Swaps in an antibody Fv modelled against an archaeal PadR-like regulator

A tryptophan on a strand of the target, an archaeal transcriptional regulator of the PadR-like family, lay under several loops of the starting antibody Fv. Every structure and effect reported here came from computed prediction, and none was measured.

Target sequence: MSQLPRELKKGLIELSILGILSRGRKYGLEIIKELDSLSNGFLKIKEGTLYPALHRMEARGLIESEWEIVESGIPRKYYKLTDEGIKKYEEGKKIWKVMVESMNNILGENDE

Starting Fv: VH: EVKLQESGPSLVKPSQTLSLTCSVTGDSVSTKLWSWIRQFPGNRLEYMGFVYYTGSTKYNPSLKSRISITRDTSKNQYYLDLNSVTTEDTAVYYCANNLMEYWGQGTTVTVSS VL: DIELTQSPATLSVTPGNSVSISCRASQSISKYNGAYFLFWYQQKSHESPRLLIKYSSELNSGIPSRFSGSGSGTDFTLSINSVETEDLAVYFCQQISPSNRTFGGGTKLEIK

Computed backbone of the complex, before any changes:
Amino acid sequence: MSQLPRELKKGLIELSILGILSRGRKYGLEIIKELDSLSNGFLKIKEGTLYPALHRMEARGLIESEWEIVESGIPRKYYKLTDEGIKKYEEGKKIWKVMVESMNNILGENDE
Amino acid sequence: EVKLQESGPSLVKPSQTLSLTCSVTGDSVSTKLWSWIRQFPGNRLEYMGFVYYTGSTKYNPSLKSRISITRDTSKNQYYLDLNSVTTEDTAVYYCANNLMEYWGQGTTVTVSS
Amino acid sequence: DIELTQSPATLSVTPGNSVSISCRASQSISKYNGAYFLFWYQQKSHESPRLLIKYSSELNSGIPSRFSGSGSGTDFTLSINSVETEDLAVYFCQQISPSNRTFGGGTKLEIK
């Protein structure tokens, strides 16, 4: 029972990253900031959680990265969806929609 | 693949301005940053500076008062101007992309009276 | 500025033997997302520099696997396993920091 929030977050991290990147390329701290702001703090994650996830997604060909030296002279690593990443995101959105509808029915949260 | 090519005079007189052009294909100078590097006789490499896609620049402090890097996005080119040259500015001049993964072939500039 | 000192200045080798080139920095090389912004270049006579190694240890695309990079902090090494005659060149290390980009003085690899 008390484990559900962590398990839900774990299952959501990849799809959340795909969702953030569907709107354009981002560097790591931007992804963290947008996850936090778009979820009103629910999906606040640390660099120690984010970067291993990004590494696994890149290894699977879902995202790709490119270093860029920005105006300040600081390097930033930008991530963007590959074609396979876009495909995975669209599949994930469809599954998420079904899952939300199904869970609302089971939990009795359907208000008319 | 990004390709860069330097062009400009091979001989410049002391006290004049050295002006070079870098032509870029395979990427746009309206993105990222674009660099100039030079190589002196004896192989020493010196990073000269960059122009960022916004038009902002950052220069090697040793050149700050003499150097200007600009760009023309309509031609997909960027430029080096080095004022008040001396014989010590004789070098091979290279342009290069953001992380210096791609370099031009270089252009030799001799400063001599 | 971060000063890079390469050693040796000149290295003579018989083809088939292995060599190492050292690059020592005057202060720690900038590290971003676990990557040191230290690069190795090969320059053959009358050519522009060719990128060999990115981020201290990542082989650039199209570079033979006999080249490798290692190191951390202030001490970095380029290794060439089983040197070939085509490896006759000058080798440079290079660092990128917010303040400037600097190069080592070069190491000339000669064939005995």
């Amino acid at each position: 029972m008390s484990q559900l929030p962590r398990e839900l977050k774990k299952g959501l991290i990849e799809l959340s990253i795909l969702g953030i990147l569907s709107r354009g390329r981002k560097y790591g701290l931007e992804i963290i900031k947008e996850l936090d702001s778009l979820s009103n703090g629910f999906l606040k994650i640390k660099e120690g959680t984010l970067y291993p996830a990004l590494h696994r997604m890149e290894a699977r060909g879902l995202i790709e990265s490119e270093w860029e030296i920005v105006e300040s002279g600081i390097p930033r690593k930008y991530y963007k969806l590959t074609d396979e990443g876009i495909k995975k995101y669209e599949e994930g959105k469809k599954i998420w929609k079904v899952m939300v509808e199904s869970m609302n029915n089971i939990l009795g949260e359907n208000d008319e | 693949e990004v390709k860069l090519q330097e062009s400009g005079p091979s001989l410049v007189k002391p006290s004049q301005t050295l002006s070079l052009t870098c032509s870029v294909t395979g990427d746009s100078v309206s993105t990222k940053l674009w660099s100039w590097i030079r190589q002196f006789p004896g192989n020493r490499l010196e990073y000269m500076g960059f122009v960022y896609y916004t038009g902002s620049t950052k220069y090697n402090p040793s050149l700050k008062s003499r150097i200007s890097i600009t760009r023309d996005t309509s031609k997909n080119q960027y430029y080096l101007d080095l004022n008040s040259v001396t014989t010590e500015d004789t070098a091979v001049y290279y342009c290069a992309n953001n992380l210096m993964e791609y370099w031009g072939q270089g252009t030799t500039v001799t400063v001599s009276s | 500025d971060i000063e890079l000192t390469q050693s040796p200045a000149t290295l003579s080798v018989t083809p088939g033997n292995s060599v190492s080139i050292s690059c020592r920095a005057s202060q720690s090389i900038s590290k971003y997302n676990g990557a040191y912004f230290l690069f190795w270049y090969q320059q053959k006579s009358h050519e522009s520099p060719r990128l060999l190694i990115k981020y201290s240890s990542e082989l650039n695309s199209g570079i033979p696997s006999r080249f490798s990079g290692s190191g951390s902090g202030t001490d970095f090494t380029l290794s060439i396993n089983s040197v070939e005659t085509e490896d006759l060149a000058v080798y440079f290390c290079q660092q990128i920091s917010p303040s400037n980009r600097t190069f080592g003085g070069g190491t000339k690899l000669e064939i005995k």

Numbering runs sequentially along each chain. H: and L: mark the binder's heavy and light chains, and residues without a prefix belong to the target.

1. The first mutant was H:Y52F + H:N98M + L:P98L. H:Y52 had rested against V70 and E71, H:N98 had hydrogen-bonded to the I69 backbone, and L:P98 had touched I74. The swaps appeared to leave predicted affinity lower. The Fv could not be placed reliably, and no single swap could be blamed. The starting design remained the running best.

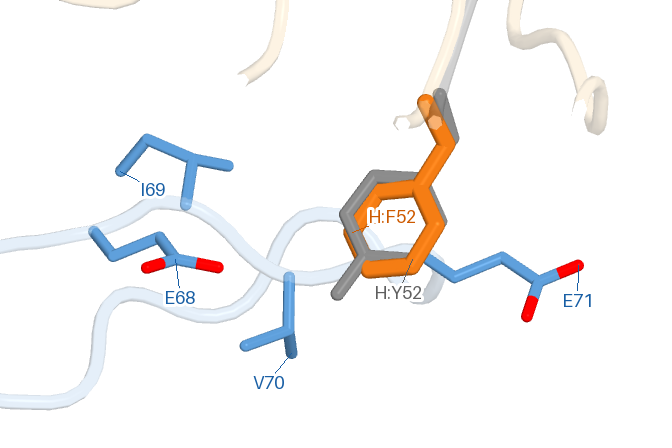
H:Y52F near E68, I69, V70 and E71, overlaid on the earlier pose, with the old side chain gray, the new one orange and target residues blue. Here and below, any dashes link polar atoms that lie close in one sampled model; the text follows the consensus of the predictions, so the two can differ.

2. H:L99N replaced a CDR-H3 leucine that lay against W67 and I69. The predicted outcome for binding was a decline. No dependable pose emerged, perhaps because a polar amide suited these two hydrophobic side chains poorly.

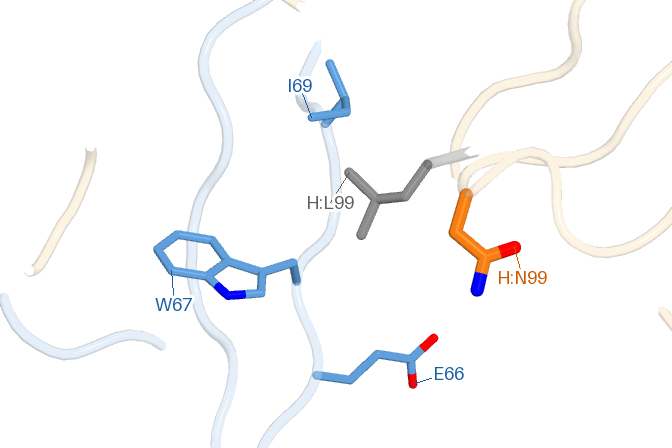
H:L99N with E66, W67 and I69.

3. H:Y52R exchanged the CDR-H2 ring beside V70 and E71 for a flexible cation. Predicted affinity went down, and the binding mode became uncertain. A possible charge pairing with E71 apparently could not replace a flat aromatic surface.

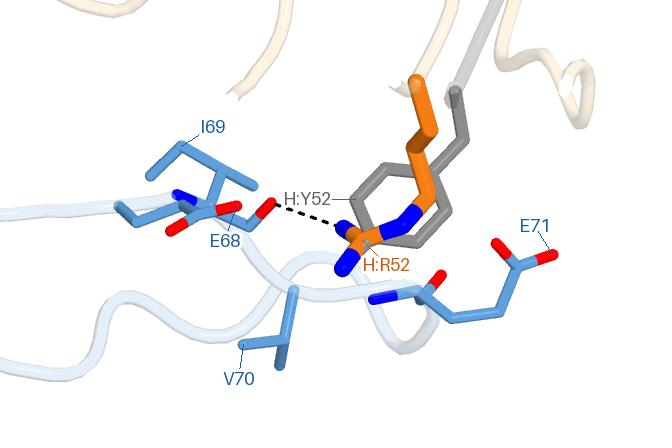
H:Y52R with E68, I69, V70 and E71.

4. L:S97D altered a CDR-L3 serine that only grazed G73. Modelled affinity seemed to stay where it was, and the swap was not kept. The aspartate was equally peripheral, although L:P98 gained contact with G73.

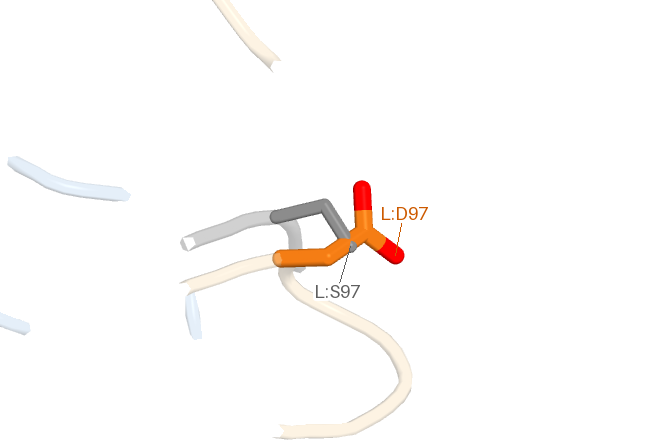
L:S97D, with no target residue close enough to draw.

5. H:V29S + L:S57D + L:S99N changed three residues that had no consistent contact with the target. The predicted outcome was an improvement, and this mutant became the running best. The new residues also stayed clear, but the pose shifted. H:K32 moved its salt bridge from E66 to E68, H:F50 met S72 and G73, and H:L99 and L:N33 left W67. The effect was presumably indirect and could not be assigned to one swap.

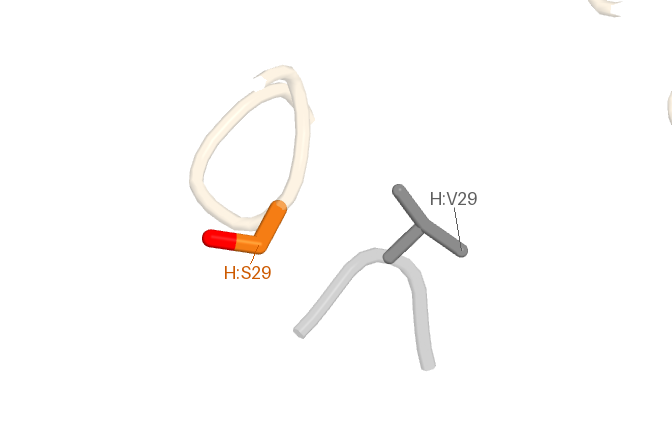
H:V29S, with no target residue within drawing range.

6. H:N98L placed a leucine where the CDR-H3 asparagine touched I69. Predicted affinity fell sharply, and no reliable pose remained. The contact alone did not explain this, since leucine should suit an isoleucine neighbor. The asparagine may have helped to shape the loop.

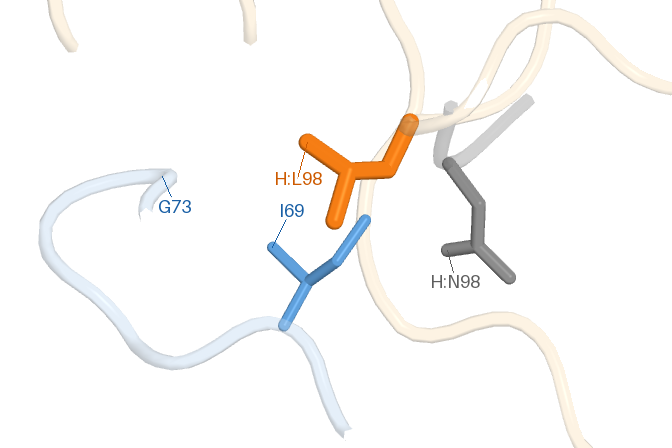
H:N98L overlaid on the earlier pose, with I69 and G73.

7. H:L33V + L:Y55R changed a leucine touching I69 and a tyrosine lying against W67 and P75. The pair appeared to leave predicted affinity lower. The valine still reached I69 and the arginine only W67, while L:F37 lost I74 and L:N33 regained W67. A shorter side chain or a charge on this hydrophobic patch could have been responsible.

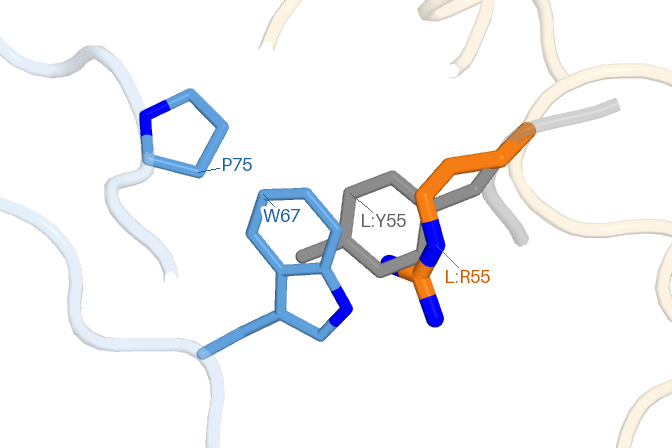
L:Y55R with W67 and P75.

8. L:Y32S + L:Y55N removed two rings, the first against R76 and the second against W67 and P75. The predicted outcome was essentially no change, and neither swap was kept. The serine brushed W67 and the asparagine stayed against it. New contacts from H:L99 to P75 and a hydrogen bond from L:E58 to W67 may have compensated.

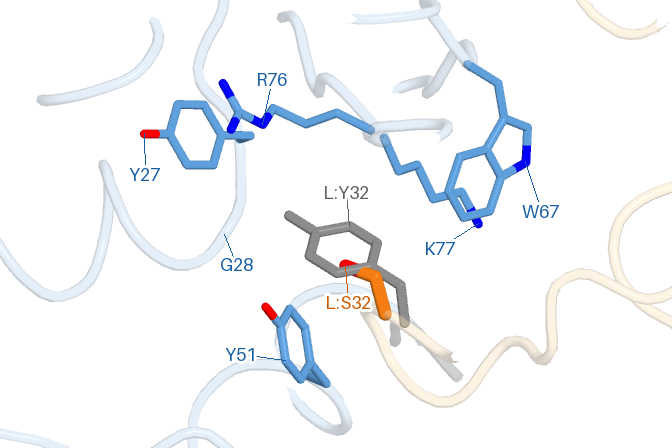
L:Y32S with Y27, G28, Y51, W67, R76 and K77.

9. The next mutant was H:Y52Q + L:Y32F + L:S97D. H:Y52 had contacted V70 and E71 and hydrogen-bonded to the I69 backbone, L:Y32 had touched R76, and L:S97 had skimmed I74. Predicted affinity dropped steeply, and the complex could not be modelled with confidence. Given mutant 3, loss of the H:Y52 ring was a plausible cause, though it was not isolated here.

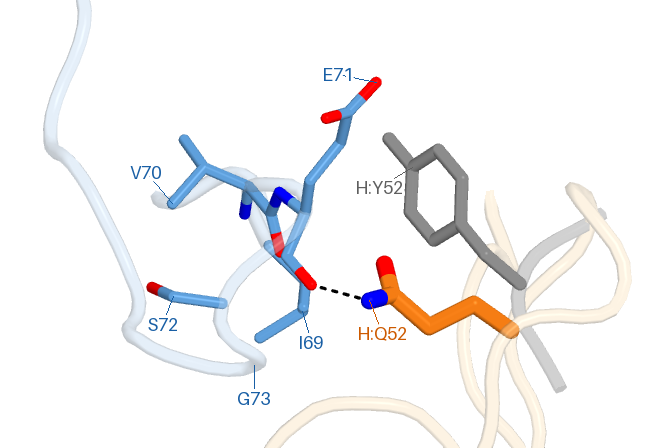
H:Y52Q with I69, V70, E71, S72 and G73.

10. L:F37Y + L:Y55L altered two rings that shared W67 and P75, with L:F37 also reaching I74. Predicted affinity seemed to stay where it was, so the running best stood. L:Y37 kept only P75, adding a hydrogen bond to its backbone, and L:L55 kept W67. H:L99 gained P75 and L:Y32 bonded to the K77 backbone, so gains and losses probably balanced.

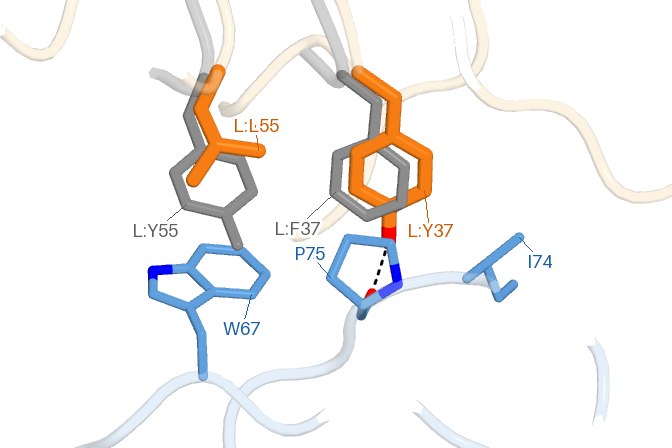
L:F37Y + L:Y55L with W67, I74 and P75.

11. L:Y32E put an acid in place of the CDR-L1 tyrosine beside R76. The predicted outcome for binding was an improvement, and the swap was carried forward. The glutamate lay against W67 and R76, formed a salt bridge with R76 and hydrogen-bonded to the K77 backbone, while L:I96 gained I74. A carboxylate likely complemented this basic stretch better than a neutral ring.

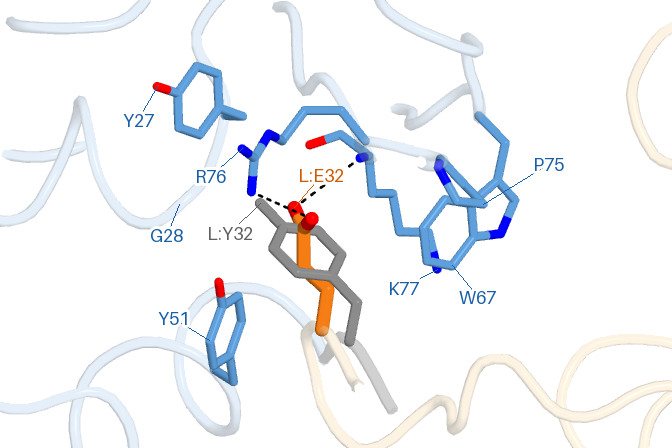
L:Y32E with Y27, G28, Y51, W67, P75, R76 and K77.

12. H:K32Y replaced the CDR-H1 lysine lying against E68. Predicted affinity stayed about the same, and the lysine was retained. The tyrosine covered both E68 and I69, so added surface may have offset the loss of a positive charge near the glutamate.

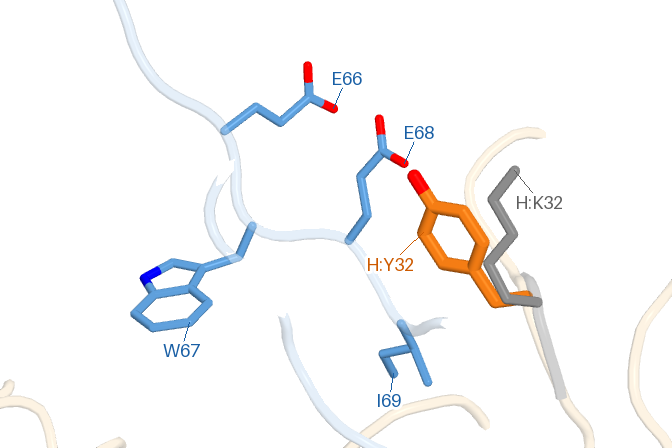
H:K32Y with E66, W67, E68 and I69.

13. L:D57S reversed one swap from mutant 5, at a CDR-L2 position away from the target. It appeared to leave predicted affinity where it was, and L:D57 stayed. The serine made no lasting contact either, suggesting that the aspartate was dispensable in this background.

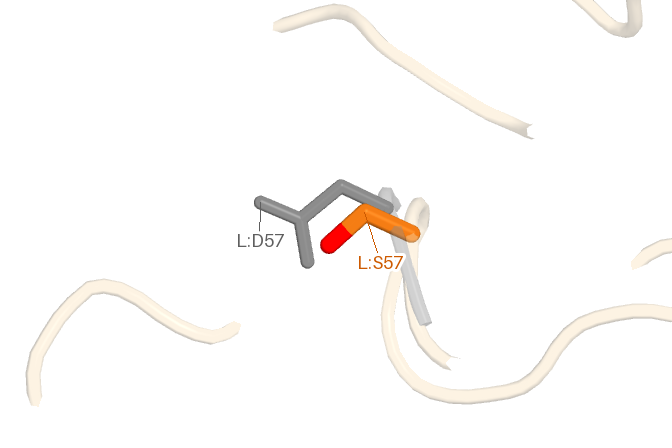
L:D57S, with no target residue near enough to draw.

14. H:Y52F was tested alone. The tyrosine had touched V70 and E71 and hydrogen-bonded to the backbone of I69 and E71. The predicted outcome was no appreciable change, and the tyrosine was kept. Phenylalanine lost both bonds but lay along I69, V70 and E71, implying that the ring mattered more than its hydroxyl. This cast suspicion on the other swaps in mutant 1, although the background differed.

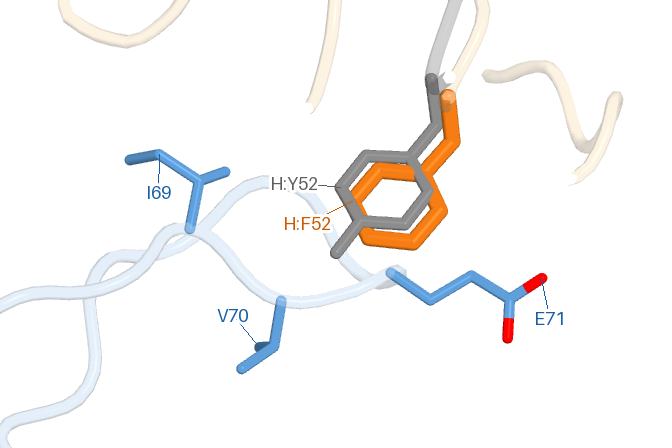
H:Y52F with I69, V70 and E71.

15. H:M100P + L:N33G changed a CDR-H3 methionine with no stable target contact and a CDR-L1 asparagine that touched Y51 and hydrogen-bonded to Y79. Predicted affinity went up, making this mutant the running best. The proline stayed off the target and the glycine only grazed Y51 and H55, while H:K32 gained I69 and H:L99 lost it. These contacts did not explain the gain. Proline restricts a backbone and glycine frees it, so either may have favored a better loop shape.

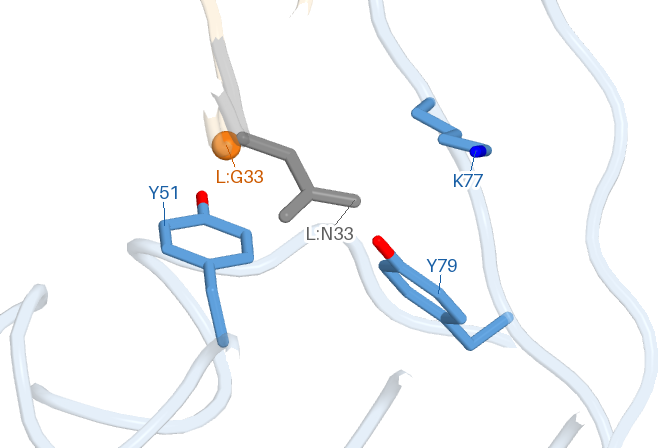
L:N33G with Y51, K77 and Y79.

16. The next mutant was H:T54I + H:S56Y + L:G33E. H:T54 and H:S56 had each hydrogen-bonded to E71, and L:G33 had lightly touched Y51 and H55. The swaps seemed to leave predicted affinity lower. Both bonds to E71 disappeared, though H:Y56 still rested against it, and H:K32 lost I69 and H:F50 lost S72. L:E33 met Y51 and bonded to Y79. Removing the small hydroxyl groups around E71 may have cost more than this supplied.

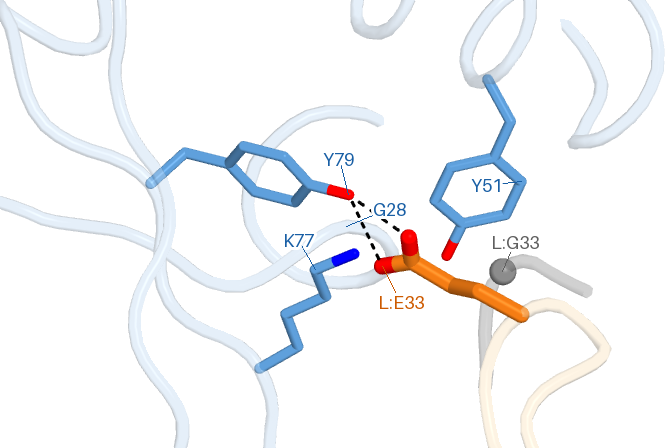
L:G33E with G28, Y51, K77 and Y79.

17. L:F37L replaced the CDR-L1 ring against W67 and P75. The predicted outcome was little or no change, and the swap was not adopted. The leucine contacted I74 and P75, and H:L99 gained P75. L:E32 reached I74 but lost its close fit to R76 and its bond to K77. The hydrophobic patch apparently accepted an aliphatic side chain.

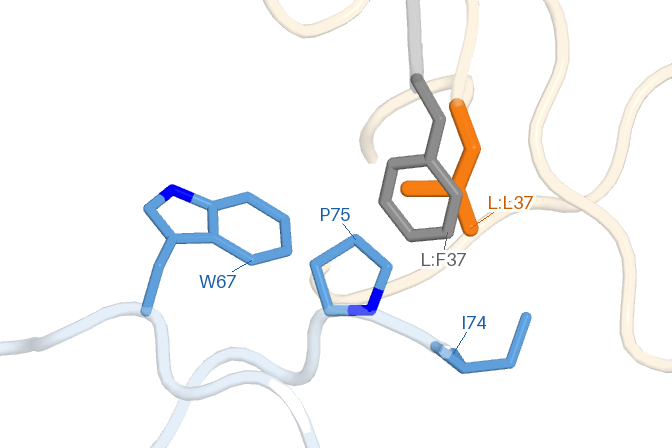
L:F37L with W67, I74 and P75.

18. The next mutant was L:G33V + L:Y55T + L:R101Q. L:G33 had skimmed Y51 and H55, L:Y55 had covered W67 and P75, and L:R101 had hydrogen-bonded to the G73 backbone. Predicted affinity went down by a large margin. The valine touched Y51, but the threonine lost the target and the glutamine only brushed G73. L:I96 left P75, while H:L99 regained I69. The lost contacts or a more constrained CDR-L1 could each have contributed.

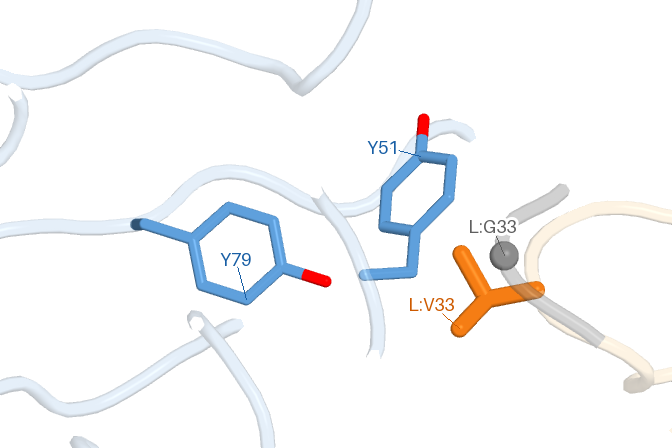
L:G33V with Y51 and Y79.

The best design overall was mutant 15, which carried H:V29S + H:M100P + L:Y32E + L:N33G + L:S57D + L:S99N. Its predicted binding was far better than that of the start, and its interface was modelled with confidence.

Final Fv: VH: EVKLQESGPSLVKPSQTLSLTCSVTGDSSSTKLWSWIRQFPGNRLEYMGFVYYTGSTKYNPSLKSRISITRDTSKNQYYLDLNSVTTEDTAVYYCANNLPEYWGQGTTVTVSS VL: DIELTQSPATLSVTPGNSVSISCRASQSISKEGGAYFLFWYQQKSHESPRLLIKYSDELNSGIPSRFSGSGSGTDFTLSINSVETEDLAVYFCQQISPNNRTFGGGTKLEIK

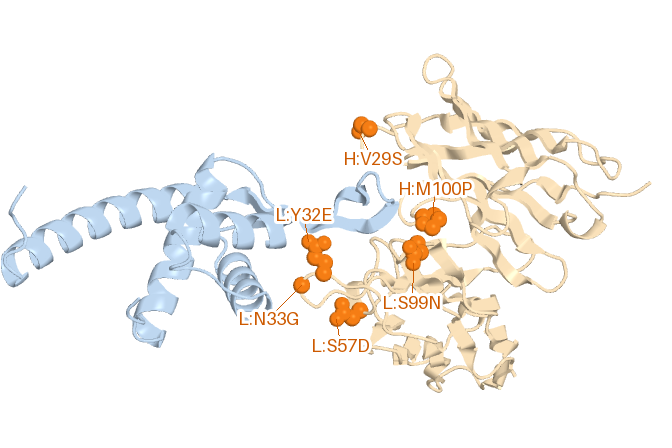
The final complex, with the target pale blue, the binder pale orange and side chains that differ from the start as orange spheres.

Overall, the predictions favored a binder that covered the target from W67 to K77, with hydrophobic contact along the strands and polar partners for the charged residues. On the heavy chain, they favored an aromatic ring at H:52 against I69, V70 and E71, and asparagine at H:98 and leucine at H:33 beside I69. Small hydroxyl residues at H:54 and H:56 bonded to E71, although their value was tested only in combination.

On the light chain, the clearest single gain came from glutamate at L:32, facing R76 and the K77 backbone. L:F37, L:Y55, L:I96 and L:P98 together covered W67, I74 and P75, and L:R101 bonded to the G73 backbone. L:37 and L:55 tolerated some variation, with L:55 still touching W67 in each neutral mutant. Proline at H:100 and glycine at L:33 were favored as a pair, as were the three swaps of mutant 5 as a group, despite making little direct contact.

The predictions argued against arginine or glutamine in place of the H:52 ring, leucine at H:98 and asparagine at H:99. They also disfavored combinations that stripped the hydrogen bonds from E71, or that gave up the L:55 and L:101 contacts while enlarging L:33.